# Minibinder substitutions against a bacterial PqqD family protein

Target, a bacterial PqqD family protein: MSRKSGIKKEDQGMKQITLDTIVRKNDDIFTGAIDNETVAMSIQSGKYYQLNKTGSRILALLDHPRSIRELCEAIQGNYKMDYDVCQNDILEFMQEMANKNLILTV

Starting binder: MSLMEGFILFMILIKLAKESKDEKELEERARRVFKERGHSEEEFQKFIEKFLEHLEEMAKNPGFLNNVGFEA

Predicted structure:
């Protein structure tokens, strides 16, 4: 219904994640910590996923909805590589999370 | 068995597997946990089979961002 946010030129593929996409944690997952990693289980699919240390930090930042840009900024201080490489890695990660229904776009 | 109880048991088994010296110790400890939580031997045997299946599924989808050269 609302048309306030612009439609990206690439938006014909549903759930495409960009830096301006706002995401939230899917409420229909179980998560548990093992050391500094996370096991997540989708209630919808019954499948189990493992998130490494960085993925676990990102998921923990989603206690509230956030844009991908905000996530990148929060993680950036721990990166030893180019900011652009960091952004692309986080975008790819978040796209995988969305494809697996572990996060949702807002 | 509820989905939540299944997840809890899965997490317990992963932690026991990391702590146990071999499969025999893991099985003995896991069976004890199941009994203490009110699950039958049949439920335990079925769960162990599914646990291995879930571990295999997780291995097909390794942790994300492992190929990023950063630390947290």
């Amino acid at each position: 219904m609302s048309r306030k946010s612009g439609i990206k030129k690439e938006d014909q593929g549903m759930k495409q994640i960009t830096l301006d996409t706002i995401v939230r944690k899917n409420d229909d997952i179980f998560t548990g910590a093992i050391d500094n990693e996370t096991v997540a289980m989708s209630i919808q699919s019954g499948k189990y996923y493992q998130l490494n240390k960085t993925g676990s930090r990102i998921l923990a930042l989603l206690d509230h909805p956030r844009s991908i840009r905000e996530l990148c900024e929060a993680i950036q201080g721990n990166y030893k590589m180019d900011y652009d490489v960091c952004q692309n890695d986080i975008l790819e990660f978040m796209q995988e999370m969305a494809n697996k229904n572990l996060i949702l776009t807002v | 068995m509820s989905l939540m109880e299944g997840f809890i048991l899965f997490m317990i088994l992963i932690k026991l597997a990391k702590e146990s010296k071999d499969e025999k110790e893991l099985e003995e400890r896991a069976r004890r946990v199941f009994k203490e939580r009110g699950h039958s031997e049949e439920e335990f045997q079925k769960f162990i089979e599914k646990f291995l299946e879930h571990l295999e599924e997780m291995a097909k989808n390794p942790g994300f961002l492992n190929n990023v050269g950063f630390e947290a």

All structures and outcomes here were computed, and no affinity was measured.

## The first helix and the target's strands

Trial 1 tried L3Q+M11R, and predicted binding dropped sharply. Binder M11 had rested against target G32, I34 and V39, while L3 only grazed target F30, M41 and I43. Both substitutions put polar groups beside greasy surfaces, but the variant could not be placed reliably, and neither could be singled out.

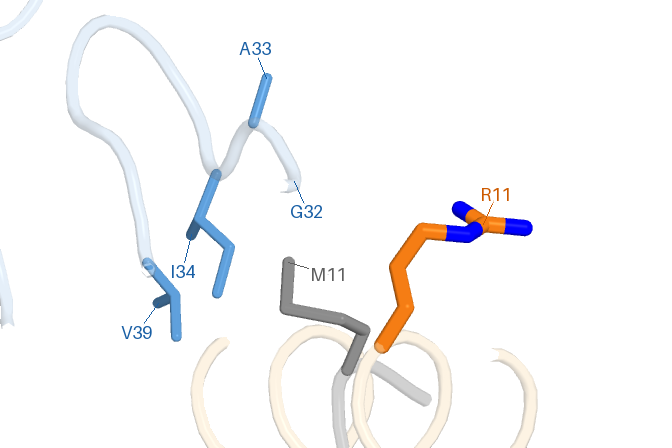
M11R overlaid on the parent's pose near target G32, I34 and V39, with the old side chain gray, the new one orange and target residues blue. Here and below, any dashes link polar atoms that lie close in one sampled model; the text goes by what most predictions agree on, which may be fewer bonds.

In trial 2, adding F7R+N66Q was expected to make binding much weaker. Binder F7 had lain among target F30, T31, G32, M41 and Y48, whereas N66 hardly reached target N52. No dependable complex emerged. Trading an aromatic ring for a charge in that largely nonpolar patch was the likelier problem.

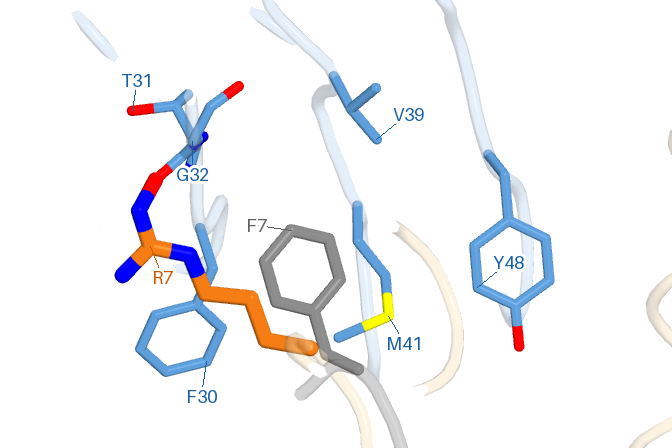
F7R with target F30, G32, M41 and Y48.

After M11K+G69A in trial 3, the binder showed a large predicted gain in affinity and became the parent, the design that further substitutions were built on. Binder K11 kept methionine's contacts with target I34 and V39, plausibly through its hydrocarbon stem, but left G32. A69 had no consistent partner, where glycine had brushed target M81.

The pose also shifted. Binder L3 gained contact with target G46 and Y48, including a backbone hydrogen bond to Y48. Binder F7 left target G32, H54 left target Y48, and K18 lost its salt bridge to target D35. The benefit may have come from this reseating, since the contacts at the substituted positions did not explain it.

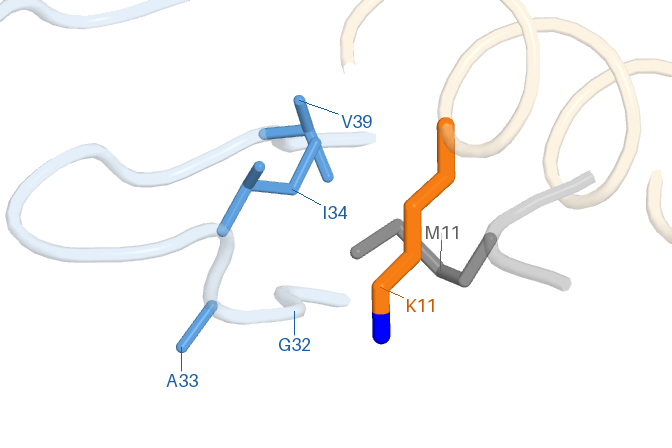
M11K with target G32, I34 and V39.

Relative to the new parent, F7V+F70I in trial 4 made the modelled interaction far weaker. Binder F7 had covered target F30, T31, V39, A40, M41 and Y48, with a backbone hydrogen bond to Y48, and binder F70 also leaned on that tyrosine. The variant's position was uncertain. Smaller, branched side chains probably could not replace the broad rings around target Y48.

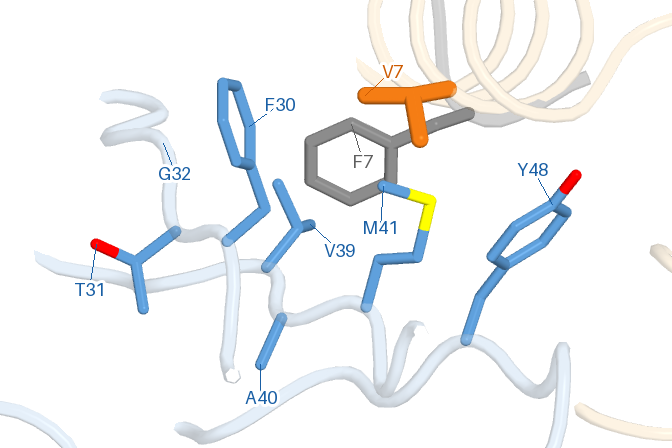
F7V overlaid on the parent's pose, with target F30, V39, M41 and Y48.

## The binder's strand and the helices

Once G6A+N67H was introduced in trial 5, the design became a much weaker binder in the prediction. Binder A6 pressed against target Y48, which glycine had only skimmed. H67 exchanged asparagine's contact with target Y49 for L51, F93 and M97, and hydrogen-bonded to E96. Meanwhile, binder F7 lost its backbone hydrogen bond to target Y48. The added methyl may have crowded that tyrosine, or histidine may have suited its greasy surroundings poorly. Either way, new contacts did not guarantee a better design.

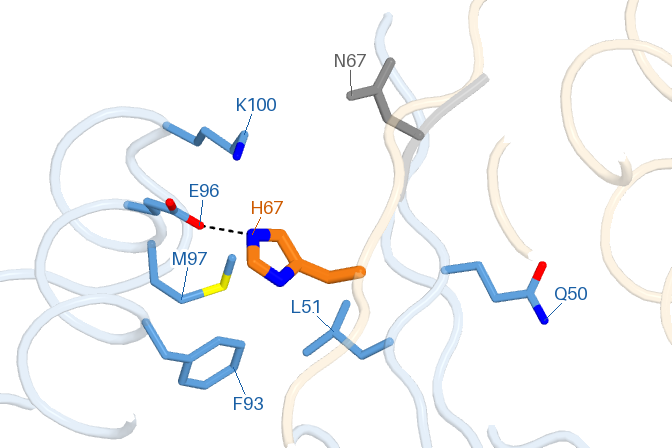
N67H with target L51, F93, E96 and M97, the parent overlaid on the variant's pose.

Trial 6 tried N67V+V68L; modelled binding rose, and the pair was carried forward. Binder V67 retained target Y49 and added L51, F93, M97 and K100, a mostly hydrophobic pocket that seemed a natural fit for a compact nonpolar group. The main-chain hydrogen bond at binder position 68 moved from target Y48 to Q50, suggesting a change in strand pairing. Binder N66 also gained a backbone hydrogen bond to target N52, and L3 reached target I43. Pocket filling and strand pairing could both have helped.

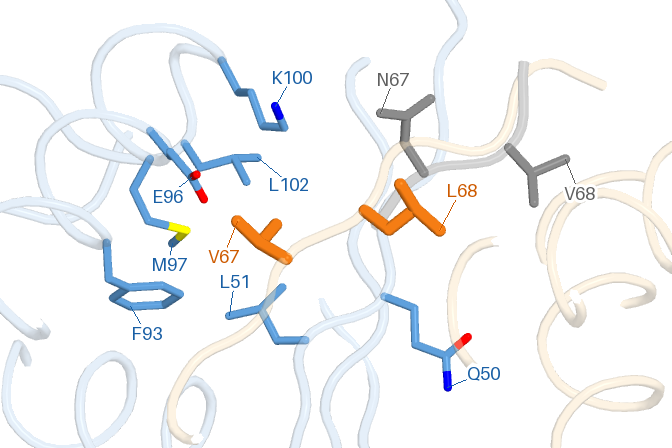
N67V+V68L with target Q50, L51, F93, M97 and K100, the parent overlaid on the variant's pose.

In trial 7, adding H54L+E71K was predicted to weaken binding greatly. Binder H54 had hydrogen-bonded to target Q50, and E71 had sat against target K47. Leucine's side chain cannot make that bond, and lysine would put like charges together. Either could have mattered, though there was no trustworthy complex to inspect.

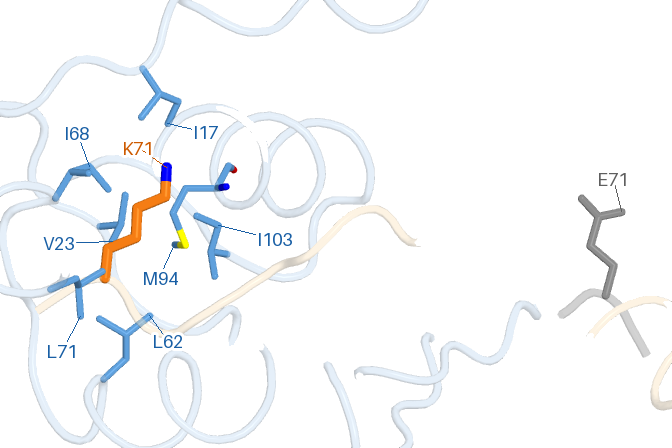
E71K overlaid on the parent's pose, with target I17, V23, L62 and I68 among the residues drawn.

After F7I+N66A in trial 8, the binder showed a large computed loss in affinity, and its placement was unresolved. Binder F7 had spanned target V39, A40, M41 and Y48. N66 had touched target N52 and shared main-chain hydrogen bonds with it. Alanine can still offer its backbone, so the loss of the ring looked more suspect, although the asparagine side chain might also have contributed.

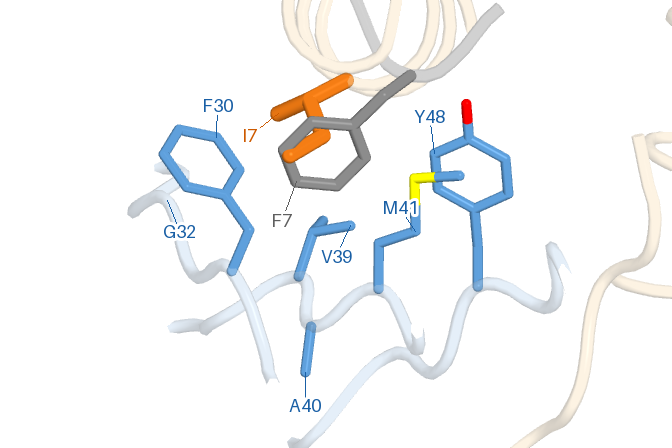
F7I with target V39, A40, M41 and Y48.

## The loop before the strand, and the first helix's aromatics

Relative to the parent, L65F+N66Q in trial 9 made the predicted interaction stronger, and both substitutions were kept. Binder L65 had occupied a pocket among target T54, I58, D89, I90 and F93. Phenylalanine kept those neighbours and also reached G55 and I75, apparently filling the space between the target's helices more completely. Binder Q66 preserved the interactions with target N52, which pointed toward F65 as the source of the gain without isolating it. Binder G63 did lose a backbone hydrogen bond to target N52, and F64 left target D89.

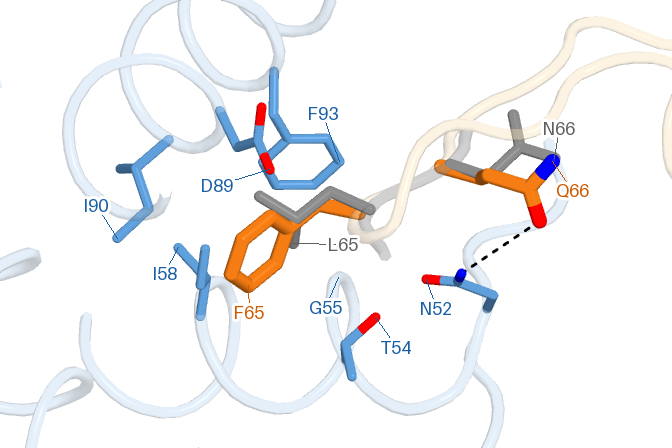
L65F+N66Q with target N52, T54, G55, I58, I90 and F93.

Once F10Q+F65I was introduced in trial 10, the design became a far weaker binder, per the model. Binder F10 had touched target V39, Y48 and Y49, but glutamine held only V39. I65 no longer reached target G55 or I75. Elsewhere, binder F7 lost its backbone hydrogen bond to target Y48, L3 left target I43, and F64 left target T54. Removing both rings seemed to loosen the helix and the loop together.

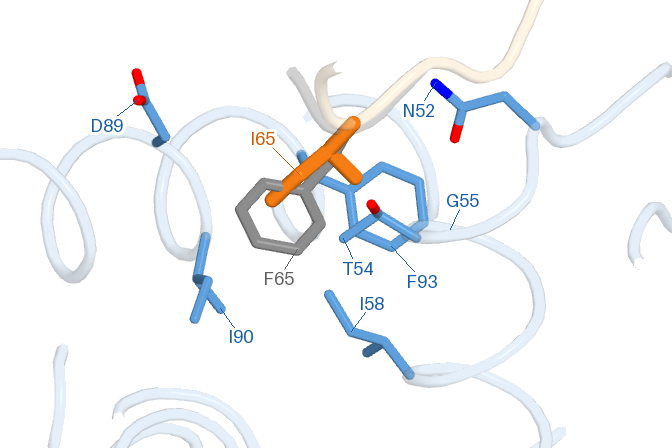
F65I with target T54, G55, I58, I90 and F93.

Trial 11 tried F7I+F10P, and computed binding fell steeply, with no convincing arrangement of the complex. These binder phenylalanines had jointly covered target V39, A40, M41, Y48 and Y49. Beyond the loss of aromatic surface, proline lacks the backbone NH that a helix needs and may have distorted the first helix.

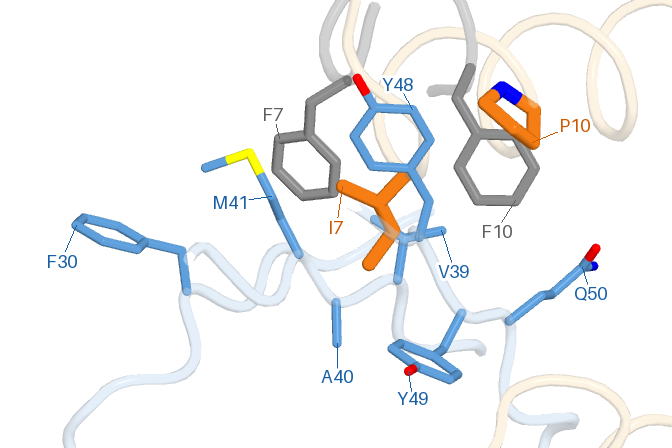
F7I+F10P overlaid on the parent's pose, with target V39, M41, Y48 and Y49.

In trial 12, adding F7P+F65Y was expected to make binding much weaker. The model could not settle where the variant sat. Proline removed the binder's ring beside target M41 and Y48 and threatened the helix, while tyrosine brought a hydroxyl to the pocket lined by target I58, I75 and I90. With so disruptive a partner substitution, this said little about tyrosine itself.

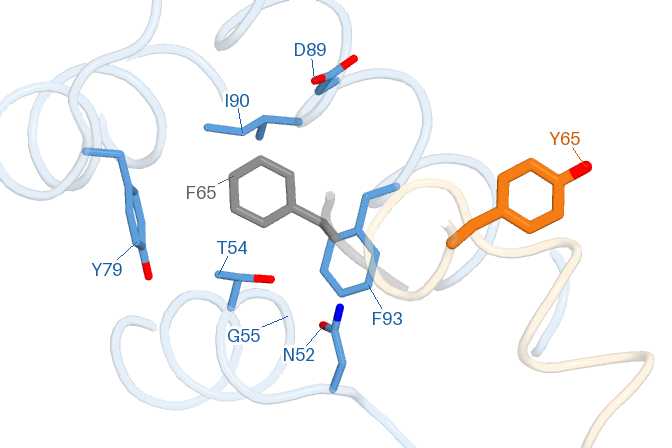
F65Y overlaid on the parent's pose, with target T54, G55, D89, I90 and F93.

## The interface's edges and pockets

After M4F+K15V in trial 13, predicted affinity was about level with the parent, which was retained. Binder F4 kept methionine's contact with target M41 and added F30. V15 touched target I34 but gave up lysine's salt bridge to D35. The added nonpolar contact may have offset the lost charge pair, or neither position mattered much.

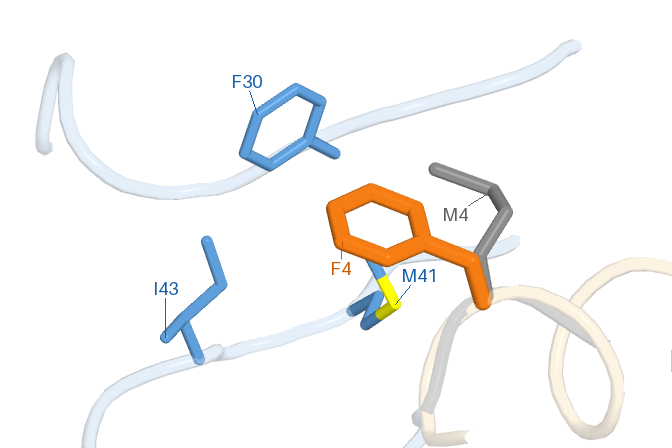
M4F with target F30, M41 and I43.

Relative to the parent, H54R+V67I in trial 14 made the modelled interaction weaker. Binder R54 found no lasting partner in place of histidine's hydrogen bond to target Q50. I67 stayed in valine's pocket but traded target M97 for E96, perhaps because its extra carbon fitted less well. Binder E71 gained a salt bridge to target K47, yet K15 lost its own to target D35, M58 left target Q50, and F65 left target G55. Either substitution could have caused this slippage.

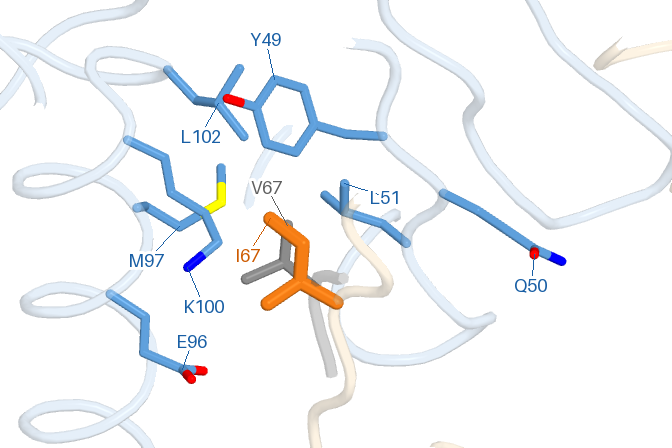
V67I with target Y49, L51, E96, M97 and K100.

Once S2T+F7V was introduced in trial 15, the design became a much weaker predicted binder. Binder position 2 only grazed target Y48 before and after. V7 kept target M41 and Y48, including the backbone hydrogen bond, but lost V39 and A40. Binder F10 slid from target Y49 to Q50, L3 left target I43, and K18 formed a salt bridge to target D35. Because position 2 was so peripheral, this was the clearest suggestion that position 7 needed phenylalanine's reach.

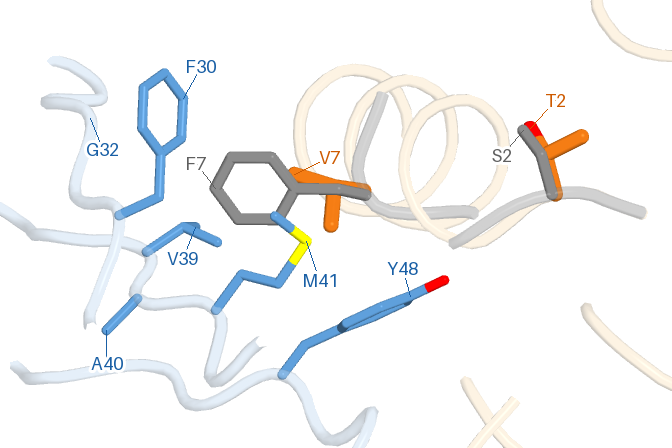
S2T+F7V with target V39, A40, M41 and Y48.

Trial 16 tried V67K+A69M; binding dropped heavily, per the model, and no reliable complex was obtained. Binder V67 had nestled among target Y49, L51, F93, M97 and K100, so lysine would have brought a charge into a greasy pocket beside another lysine. Methionine may also have been too bulky where binder A69 met target Y49.

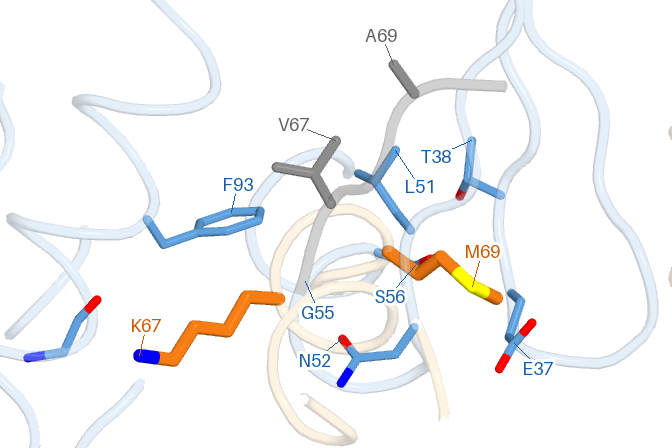
V67K+A69M overlaid on the parent's pose, with target L51, N52 and F93 among the residues drawn.

In trial 17, adding K11F+F65R was predicted to make binding weaker. Binder F11 kept target I34 and V39 and regained G32. R65 formed a salt bridge with target D89 but lost G55, I75 and I90, suggesting that a charge pair did not make up for an underfilled pocket. Binder I14 gained target V39, while L3 left target I43, F64 left target M81, and K15 lost its salt bridge to target D35. The part played by F11 remained unclear.

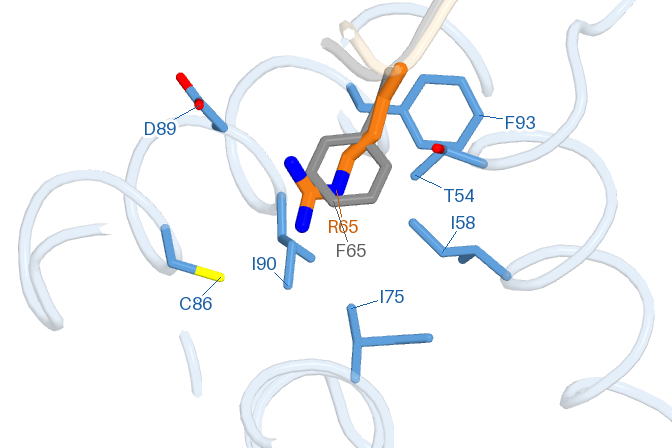
F65R with target I58, I75, D89, I90 and F93.

## What the target wants from a binder

The best design came from trial 9 and carried M11K+L65F+N66Q+N67V+V68L+G69A. Its interface was modelled with confidence, and its predicted binding was far better than that of the start.

Final binder: MSLMEGFILFKILIKLAKESKDEKELEERARRVFKERGHSEEEFQKFIEKFLEHLEEMAKNPGFFQVLAFEA

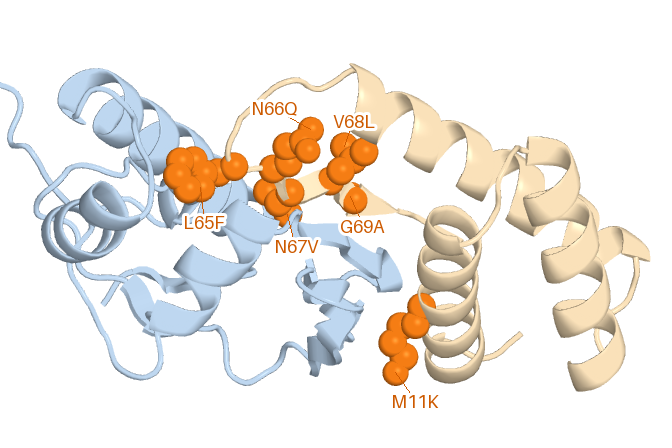
The final complex, with the target pale blue, the binder pale orange and side chains that differ from the start as orange spheres.

The predictions favored a helix laid across the target's strands, with binder F7 and F10 presenting aromatic rings around target V39, M41 and Y48, supported by L3. At binder position 11, lysine served beside target I34 and V39, so a fully nonpolar side chain did not appear necessary.

Toward the C-terminus, they favored phenylalanine at binder position 65, among target I58, I75, I90 and F93, and compact, nonpolar valine at 67, against target L51, F93 and M97. Binder Q66, L68 and F70 paired their backbones with target N52, Q50 and Y48, while small A69 lay against target Y49. Binder H54's hydrogen bond to target Q50 also looked worth keeping.

The predictions disfavored designs that replaced the rings at binder positions 7, 10 or 65, put charges at 7, 65 or 67, or introduced proline into the first helix. Extra contacts or peripheral salt bridges did not rescue them. Since substitutions always came in pairs, each preference for a single position remains an inference.